The target was an adenylyltransferase/cytidyltransferase family protein from Bacteroidota.

Target sequence: MIRGFACGVFDFYHPGHVLMLQECAANCDHLTVAINTADNFDEKINPGKRKPVFSAEERKMIISSIKYVDEVKFYTSEDELTDLMKKGSFDIRFLGDDYRGKPITAGEAIPKIHYLDRSHGYSTTAILTKVAERLKNI

Starting minibinder sequence: SEEEELDELMDEIEEEAMEVVKKYGGDEEKLREELLSLFIKYIKEVGDDPEKINVVNAVFYIFAEYEETIVEWYKALVNN

Predicted starting complex, target first:
């Protein structure tokens, strides 16, 4: 059984996250996702026009509902993230391919790294424009 | 057709989301809970279809973008 680990903010769920989790699941038998609950979830650090739609617990509920995800955990610090990776007996860690060649937290805690393809071709702009126009007529 | 099917999904989600706003718009915490439940319902229904997931996320992203405006509009309507 190949045990996979991925971490991230998942502050707003979108097709990029879905495709990324699909790639993770294709390369392991059990996928654990750790959600970052640090201060970088507040509006000043991750600015959108509005407050995030979902809290950390709500994001956990959403991510847990995805069939590719077997377990969800929280972490709030680099130390907690390191502990999760060292104690979890993971075989493979998933990272965005923009981390290739860069320093990473606890880089030796998990023996294998798989760099995820972040170049997915899905566009949300046309659909978002269409939805926004439709809602103006309500 | 595939585009027609996506439009029908968009219509369905938008209609249900607006019903949730009409019903719960006076209670921001409850509105938030019900929109989350609806979002999860649709994620499960469309499964691993990226085009349908794109539609689901787009609709709920727009509701998130306009949440304060939608709530204020509802409050103004109820208080008049």
């Amino acid at each position: 059984m190949i045990r996979g680990f991925a971490c991230g903010v998942f502050d707003f769920y979108h097709p990029g996250h879905v495709l990324m989790l699909q790639e993770c699941a294709a390369n392991c038998d059990h996928l654990t996702v750790a959600i970052n609950t640090a201060d970088n979830f507040d509006e000043k650090i991750n600015p959108g026009k509005r407050k995030p739609v979902f809290s950390a617990e709500e994001r956990k509920m959403i991510i847990s509902s995805i069939k590719y995800v077997d377990e969800v955990k929280f972490y709030t610090s680099e130390d907690e993230l390191t502990d999760l990776m060292k104690k979890g007996s993971f075989d493979i860690r998933f990272l965005g391919d923009d981390y290739r060649g860069k320093p990473i937290t606890a880089g030796e805690a998990i023996p294998k790294i798989h760099y995820l393809d972040r170049s997915h071709g899905y566009s949300t702009t046309a659909i978002l424009t269409k939805v926004a126009e439709r809602l103006k007529n309500i | 057709s595939e585009e027609e099917e996506l439009d029908e999904l968009m219509d369905e989600i938008e209609e249900e989301a607006m019903e949730v706003v009409k019903k719960y718009g006076g209670d921001e915490e409850k509105l938030r809970e019900e929109l989350l439940s609806l979002f999860i319902k649709y994620i499960k229904e469309v499964g691993d279809d990226p085009e349908k997931i794109n539609v689901v996320n787009a609709v709920f992203y727009i509701f998130a973008e306009y949440e304060e405006t939608i709530v204020e509009w509802y409050k103004a309507l109820v208080n008049n």

All structures and binding outcomes described here were computed rather than measured.

The first design carried F39Y in the binder's second helix, where the phenylalanine had rested against target F54 and I62. This mutation greatly improved predicted binding over the starting sequence. The tyrosine kept those contacts, reached target F12 and made a hydrogen bond to the backbone of target Y13. Nearby, binder N57 also bonded to that backbone, and binder P50 met target P15. The hydroxyl probably anchored a ring that already suited this hydrophobic patch. F39Y was carried forward as the running best.

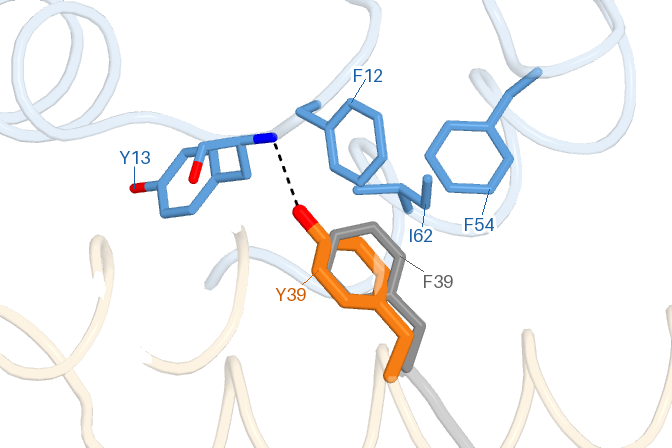
F39Y beside target F12, Y13, F54 and I62, with the old side chain in gray, the new one in orange and target residues in blue. In every panel, a dashed line is a polar contact in that particular model; the text counts only contacts that most of the models share.

N54W/F60Y altered the third helix, where N54 had lain against target P15 and T124 and F60 had only grazed target F12. The variant was predicted to associate less readily than the running best. W54 lay against target I127 and K130, and Y60 against target F12 and F54, but binder A58 lost target I127 and L128, and binder M10 lost target V131. The bulky indole may have pushed its neighbors off that target helix, although neither mutation was tested alone.

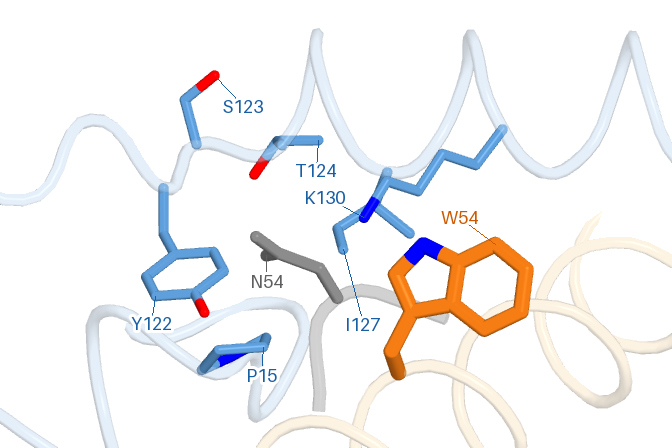
N54W among target P15, S123, T124, I127 and K130.

D48F replaced a loop aspartate that had formed a salt bridge with target K67, hydrogen-bonded to target Q22 and Y68, and touched target V18. The variant bound far worse than the running best in the prediction. It could not be placed reliably on the target, so its contacts were unknown. A phenyl ring offers neither the charge nor the hydrogen bonding of a carboxylate, and the loop had probably lost its polar anchor.

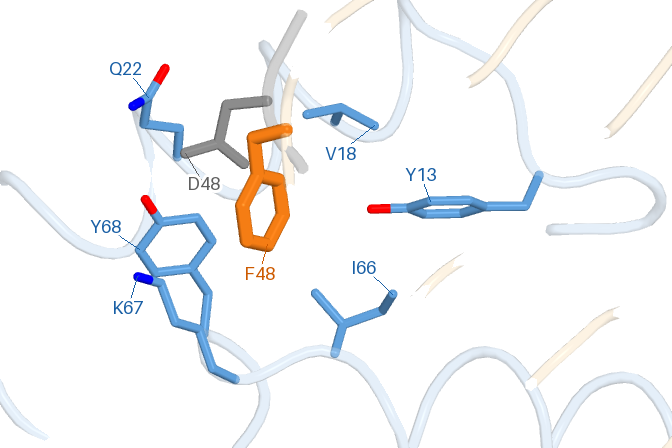
D48F with target V18, Q22, K67 and Y68.

F63Y added a hydroxyl to a third-helix ring that had leaned on target L135. The modeled complex suggested looser binding than that of the running best. The tyrosine still met L135, so the contacts did not explain the loss. One possibility was that the hydroxyl gave up water without finding a polar partner, such as the one available to binder Y39.

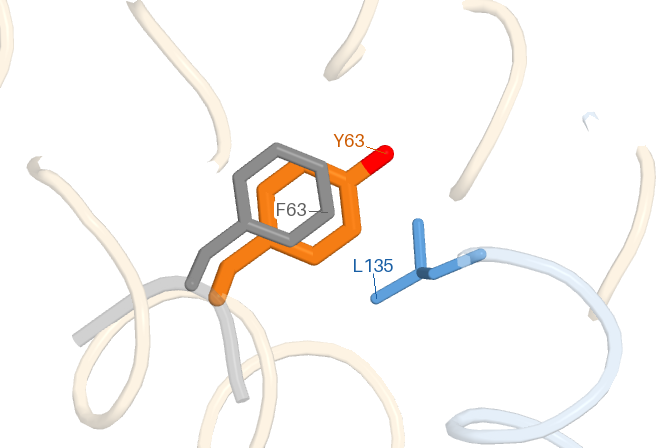
F63Y next to target L135.

I40V shortened a second-helix side chain that had sat against target M61 and I62. The mutation was expected to weaken the complex relative to the running best. Valine reached the same residues, but with one carbon fewer it probably filled the space between them less snugly.

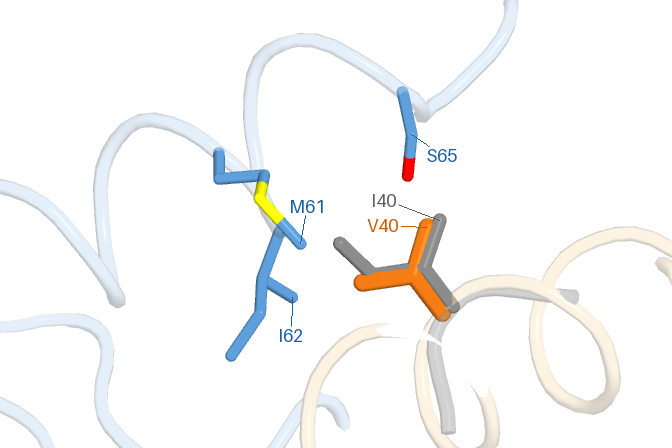
I40V facing target M61, I62 and S65.

A58I enlarged a third-helix alanine that had been tucked against target I127 and L128. From the model, one would have expected it to bind about as tightly as the running best. The isoleucine met target K130 and V131 instead, while binder Y61 gained target V131 and binder I62 gained target R134. In exchange, binder D7 lost its salt bridge to target K130, and binder M10 lost target K130 and V131. These changes appeared to cancel, and the alanine stayed.

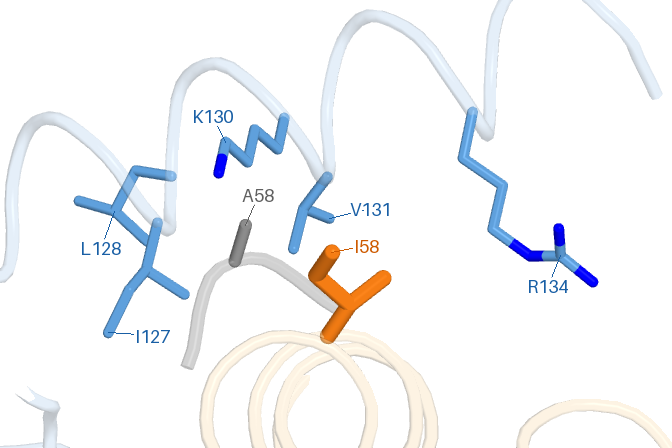
A58I alongside target I127, L128, K130, V131 and R134.

M10A/F60I trimmed a first-helix methionine that had spanned target K130, V131 and R134, and replaced the ring that had brushed target F12. The pair sharply worsened predicted binding against the running best, and no dependable bound arrangement emerged. Loss of the methionine's broad nonpolar contact seemed the likelier cause, but F60I could also have disturbed the binder's own packing, and the effects were not separated.

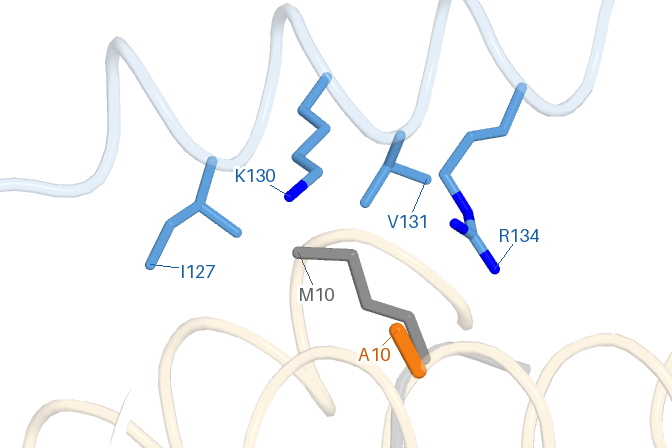
M10A near target I127, K130, V131 and R134, with the variant laid onto the earlier design's pose.

V59K/I62M changed two residues of the binder's third helix: V59 had touched target V131, and I62 had touched target V131 and L135. The variant was predicted to associate about as readily as the running best and was not kept. K59 found no lasting partner, and M62 only skimmed L135. Binder D7 also lost its salt bridge to target K130, and binder M10 lost target K130 and V131. The contacts did not explain why these losses cost so little.

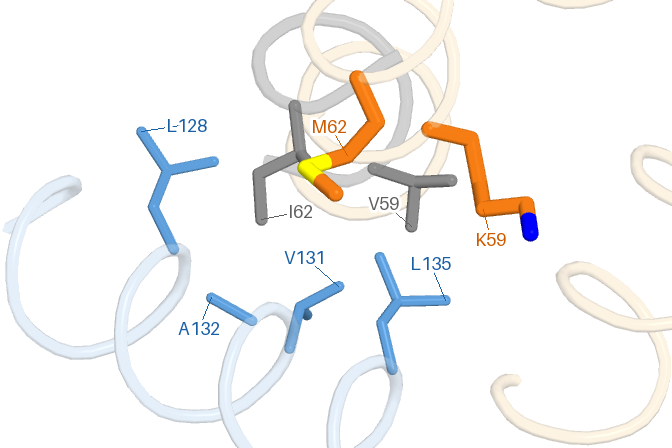
V59K/I62M opposite target L128, V131, A132 and L135.

E65V removed a third-helix charge that had made only glancing contact with target V53. In the prediction, the variant bound about as well as the running best. The valine had no consistent contact with the target, suggesting that this position contributed little, and the glutamate was retained.

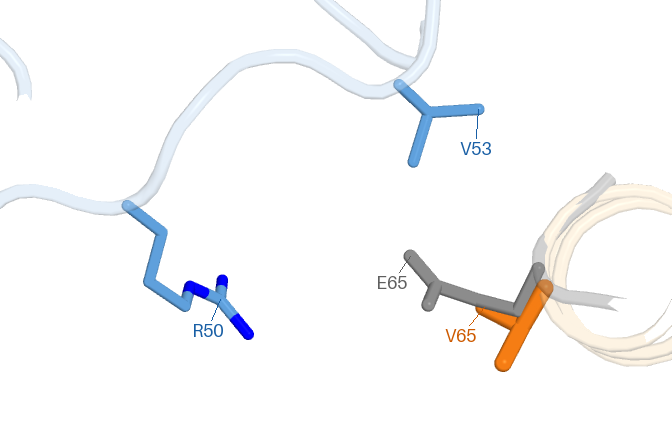
E65V with target R50 and V53.

A64F put a ring at the neighboring position, where alanine had scarcely reached target F12 and V53. The modeled complex suggested that this tightened binding relative to the running best. The phenylalanine settled against target V53 and F54, probably filling hydrophobic space that a methyl group had left open beside the patch held by binder Y39. The running best became F39Y/A64F.

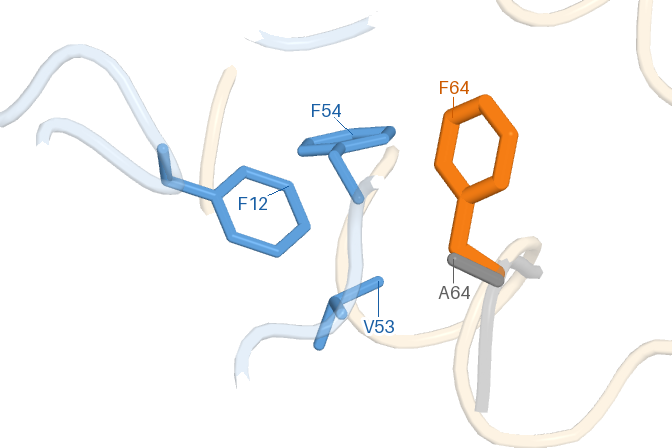
A64F beside target F12, V53 and F54.

K44Q exchanged a second-helix lysine, which had rested on target S65, for a neutral amide. It was expected to leave the complex about as stable as that of the running best. The glutamine kept the contact and added a hydrogen bond to the S65 backbone, which may have done little more than replace bonds to water. The lysine stayed.

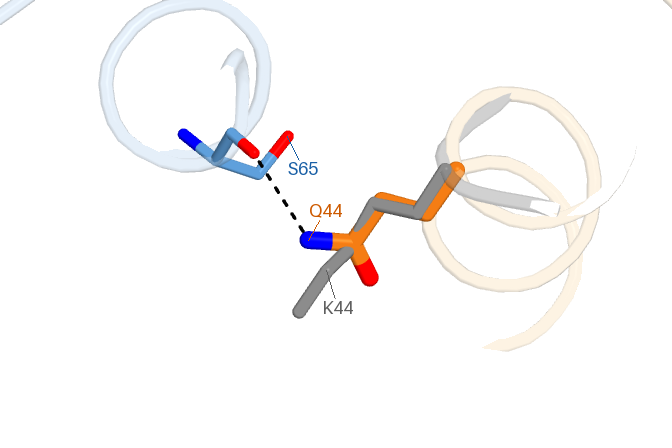
K44Q next to target S65.

Y39T/E65S replaced the tyrosine that had contacted target F12, F54 and I62 and bonded to the target Y13 backbone, along with a glutamate that by then lay against target V53. One would have expected this variant, as modeled, to bind more weakly than the running best. T39 made no persistent contact, and S65 of the binder hardly reached V53. Binder D48 also lost its packing against target Q22, as did binder N54 against target T124. Removal of the ring was the likelier cause, given the earlier single mutations at these positions, though this design did not isolate it.

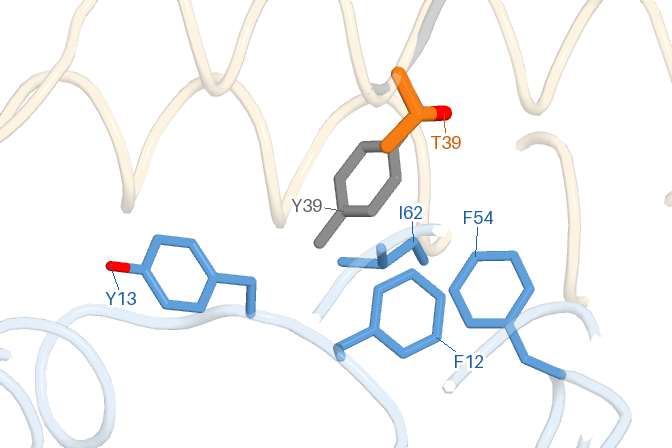
Y39T with target F12, Y13, F54 and I62.

M10E/I40W changed the methionine that had lain across target K130, V131 and R134 and the isoleucine that had met target M61 and I62. Together they made predicted binding much worse than that of the running best, and the model gave no trustworthy placement for the binder. Glutamate may have been a poor substitute for nonpolar contact with V131, despite the basic residues nearby, and tryptophan may have been too large for its site. Either or both could have been responsible.

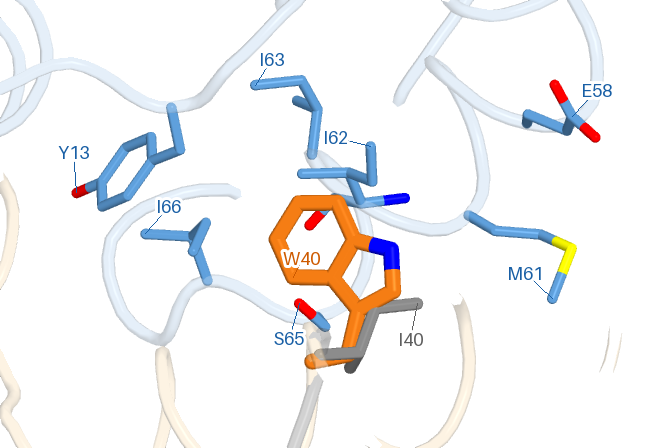
I40W near target E58, M61, I62 and S65, with the variant laid onto the earlier design's pose.

M10I put a branched hydrophobic residue in place of the same methionine on target K130, V131 and R134. This variant was computed to associate about as readily as the running best. Isoleucine preserved those contacts, suggesting that a sizable nonpolar side chain was sufficient here. It offered no clear gain, and the methionine was kept.

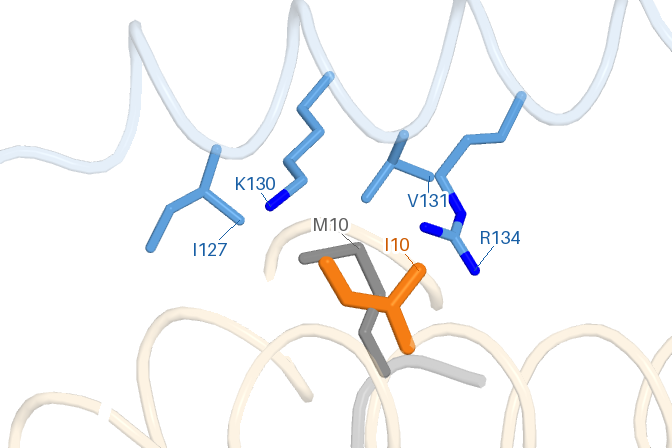
M10I alongside target I127, K130, V131 and R134.

R32H/W73K combined mutations in the second and third helices. R32 had lain against target E58, forming a salt bridge with it and a hydrogen bond to the target V53 backbone, while W73 had only brushed target I138. The variant bound better than the running best in the prediction. H32 hydrogen-bonded to E58, and K73 lightly touched target N137 and I138. Binder F63 and Y66 gained contact with I138, and binder D48 traded its packing against target Q22 for a backbone hydrogen bond. Binder N54 lost target T124, and binder N57 lost its bond to target Y13. Closer packing around the target's C-terminus may have outweighed the losses, but neither mutation could be credited alone. Both joined the running best.

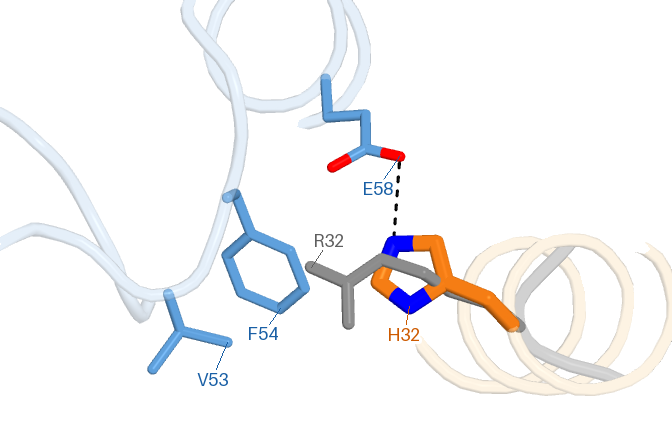
R32H facing target V53, F54 and E58.

H32R/I62V restored arginine where histidine had bonded to target E58, and shortened binder I62, which by then contacted target L128, V131, A132 and L135. The modeled complex suggested looser binding than that of the running best. The arginine recovered its salt bridge to E58 and its bond to the target V53 backbone, whereas the valine kept only V131 and L135. Binder N54 gained target I127 as binder M10 lost it, and binder N57 regained its bond to target Y13. Binder D48 lost its backbone bond to target Q22, and binder F63 lost target I138. Thinner hydrophobic packing was a plausible cause, but V59K/I62M had shed contacts here without a clear penalty, so the return to arginine could also have mattered.

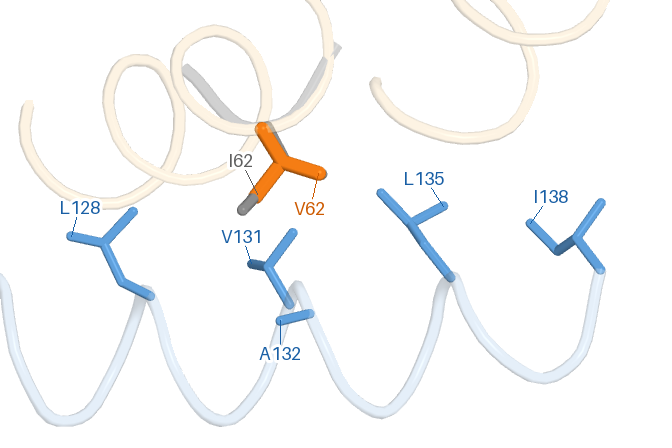
I62V opposite target L128, V131, A132, L135 and I138.

Y66N replaced a third-helix ring that had leaned on target I138 with a small amide. It was expected to leave the strength of the complex about level with the running best. The asparagine only grazed I138, binder N54 took over target I127 from binder M10, and binder N57 regained its bond to the target Y13 backbone. Either the ring's contact was worth little or these shifts made up for it. The mutation was not kept.

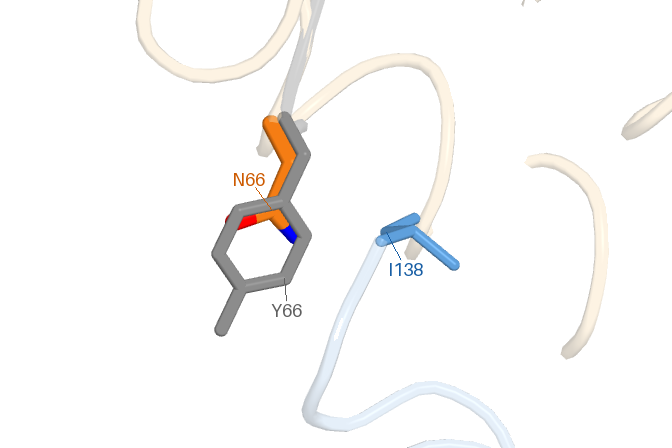
Y66N next to target I138.

The best design overall was R32H/F39Y/A64F/W73K. It was predicted to bind far better than the starting sequence, and its interface was modeled with confidence.

Final sequence: SEEEELDELMDEIEEEAMEVVKKYGGDEEKLHEELLSLYIKYIKEVGDDPEKINVVNAVFYIFFEYEETIVEKYKALVNN

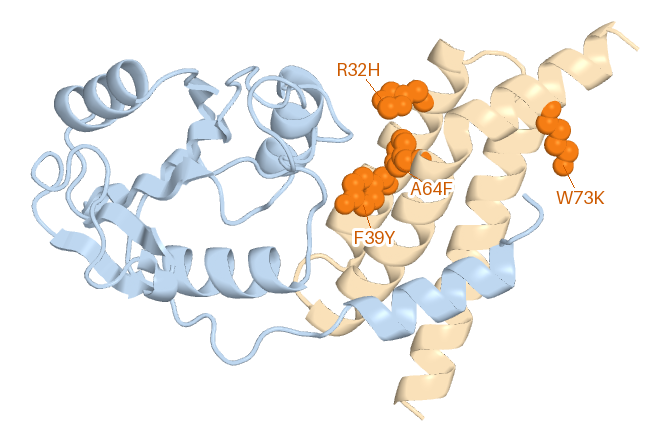
The whole final complex, with the target in pale blue, the binder in pale orange and the side chains that differ from the start as orange spheres.

Taken together, the predictions favored aromatic side chains on the target patch formed by F12, V53, F54 and I62. Binder position 39 did best with a tyrosine, able both to pack there and to bond to the target Y13 backbone, and position 64 did better with phenylalanine than with alanine. Beside them, binder L36 and I40 covered target M61 and I62, with isoleucine preferred to valine at 40. In the binder's loop, the predictions favored keeping D48 as a polar partner for target Q22, K67 and Y68.

Along the target helix from I127 to L135, the favored binder offered a nonpolar face, with methionine or isoleucine at 10, isoleucine at 62 and phenylalanine at 63, while its acidic D7, D11 and E14 paired with target K130 and R134. Binder H32 and K73 were supported only as a pair, and positions 44, 58, 65 and 66 each accepted a single mutation with little predicted effect. The predictions argued against phenylalanine at 48, valine at 40 and tyrosine at 63. With less certainty, because the evidence came from paired mutations, they also discouraged losing the ring at 39, alanine or glutamate at 10, tryptophan at 40 or 54, tyrosine or isoleucine at 60, and valine at 62.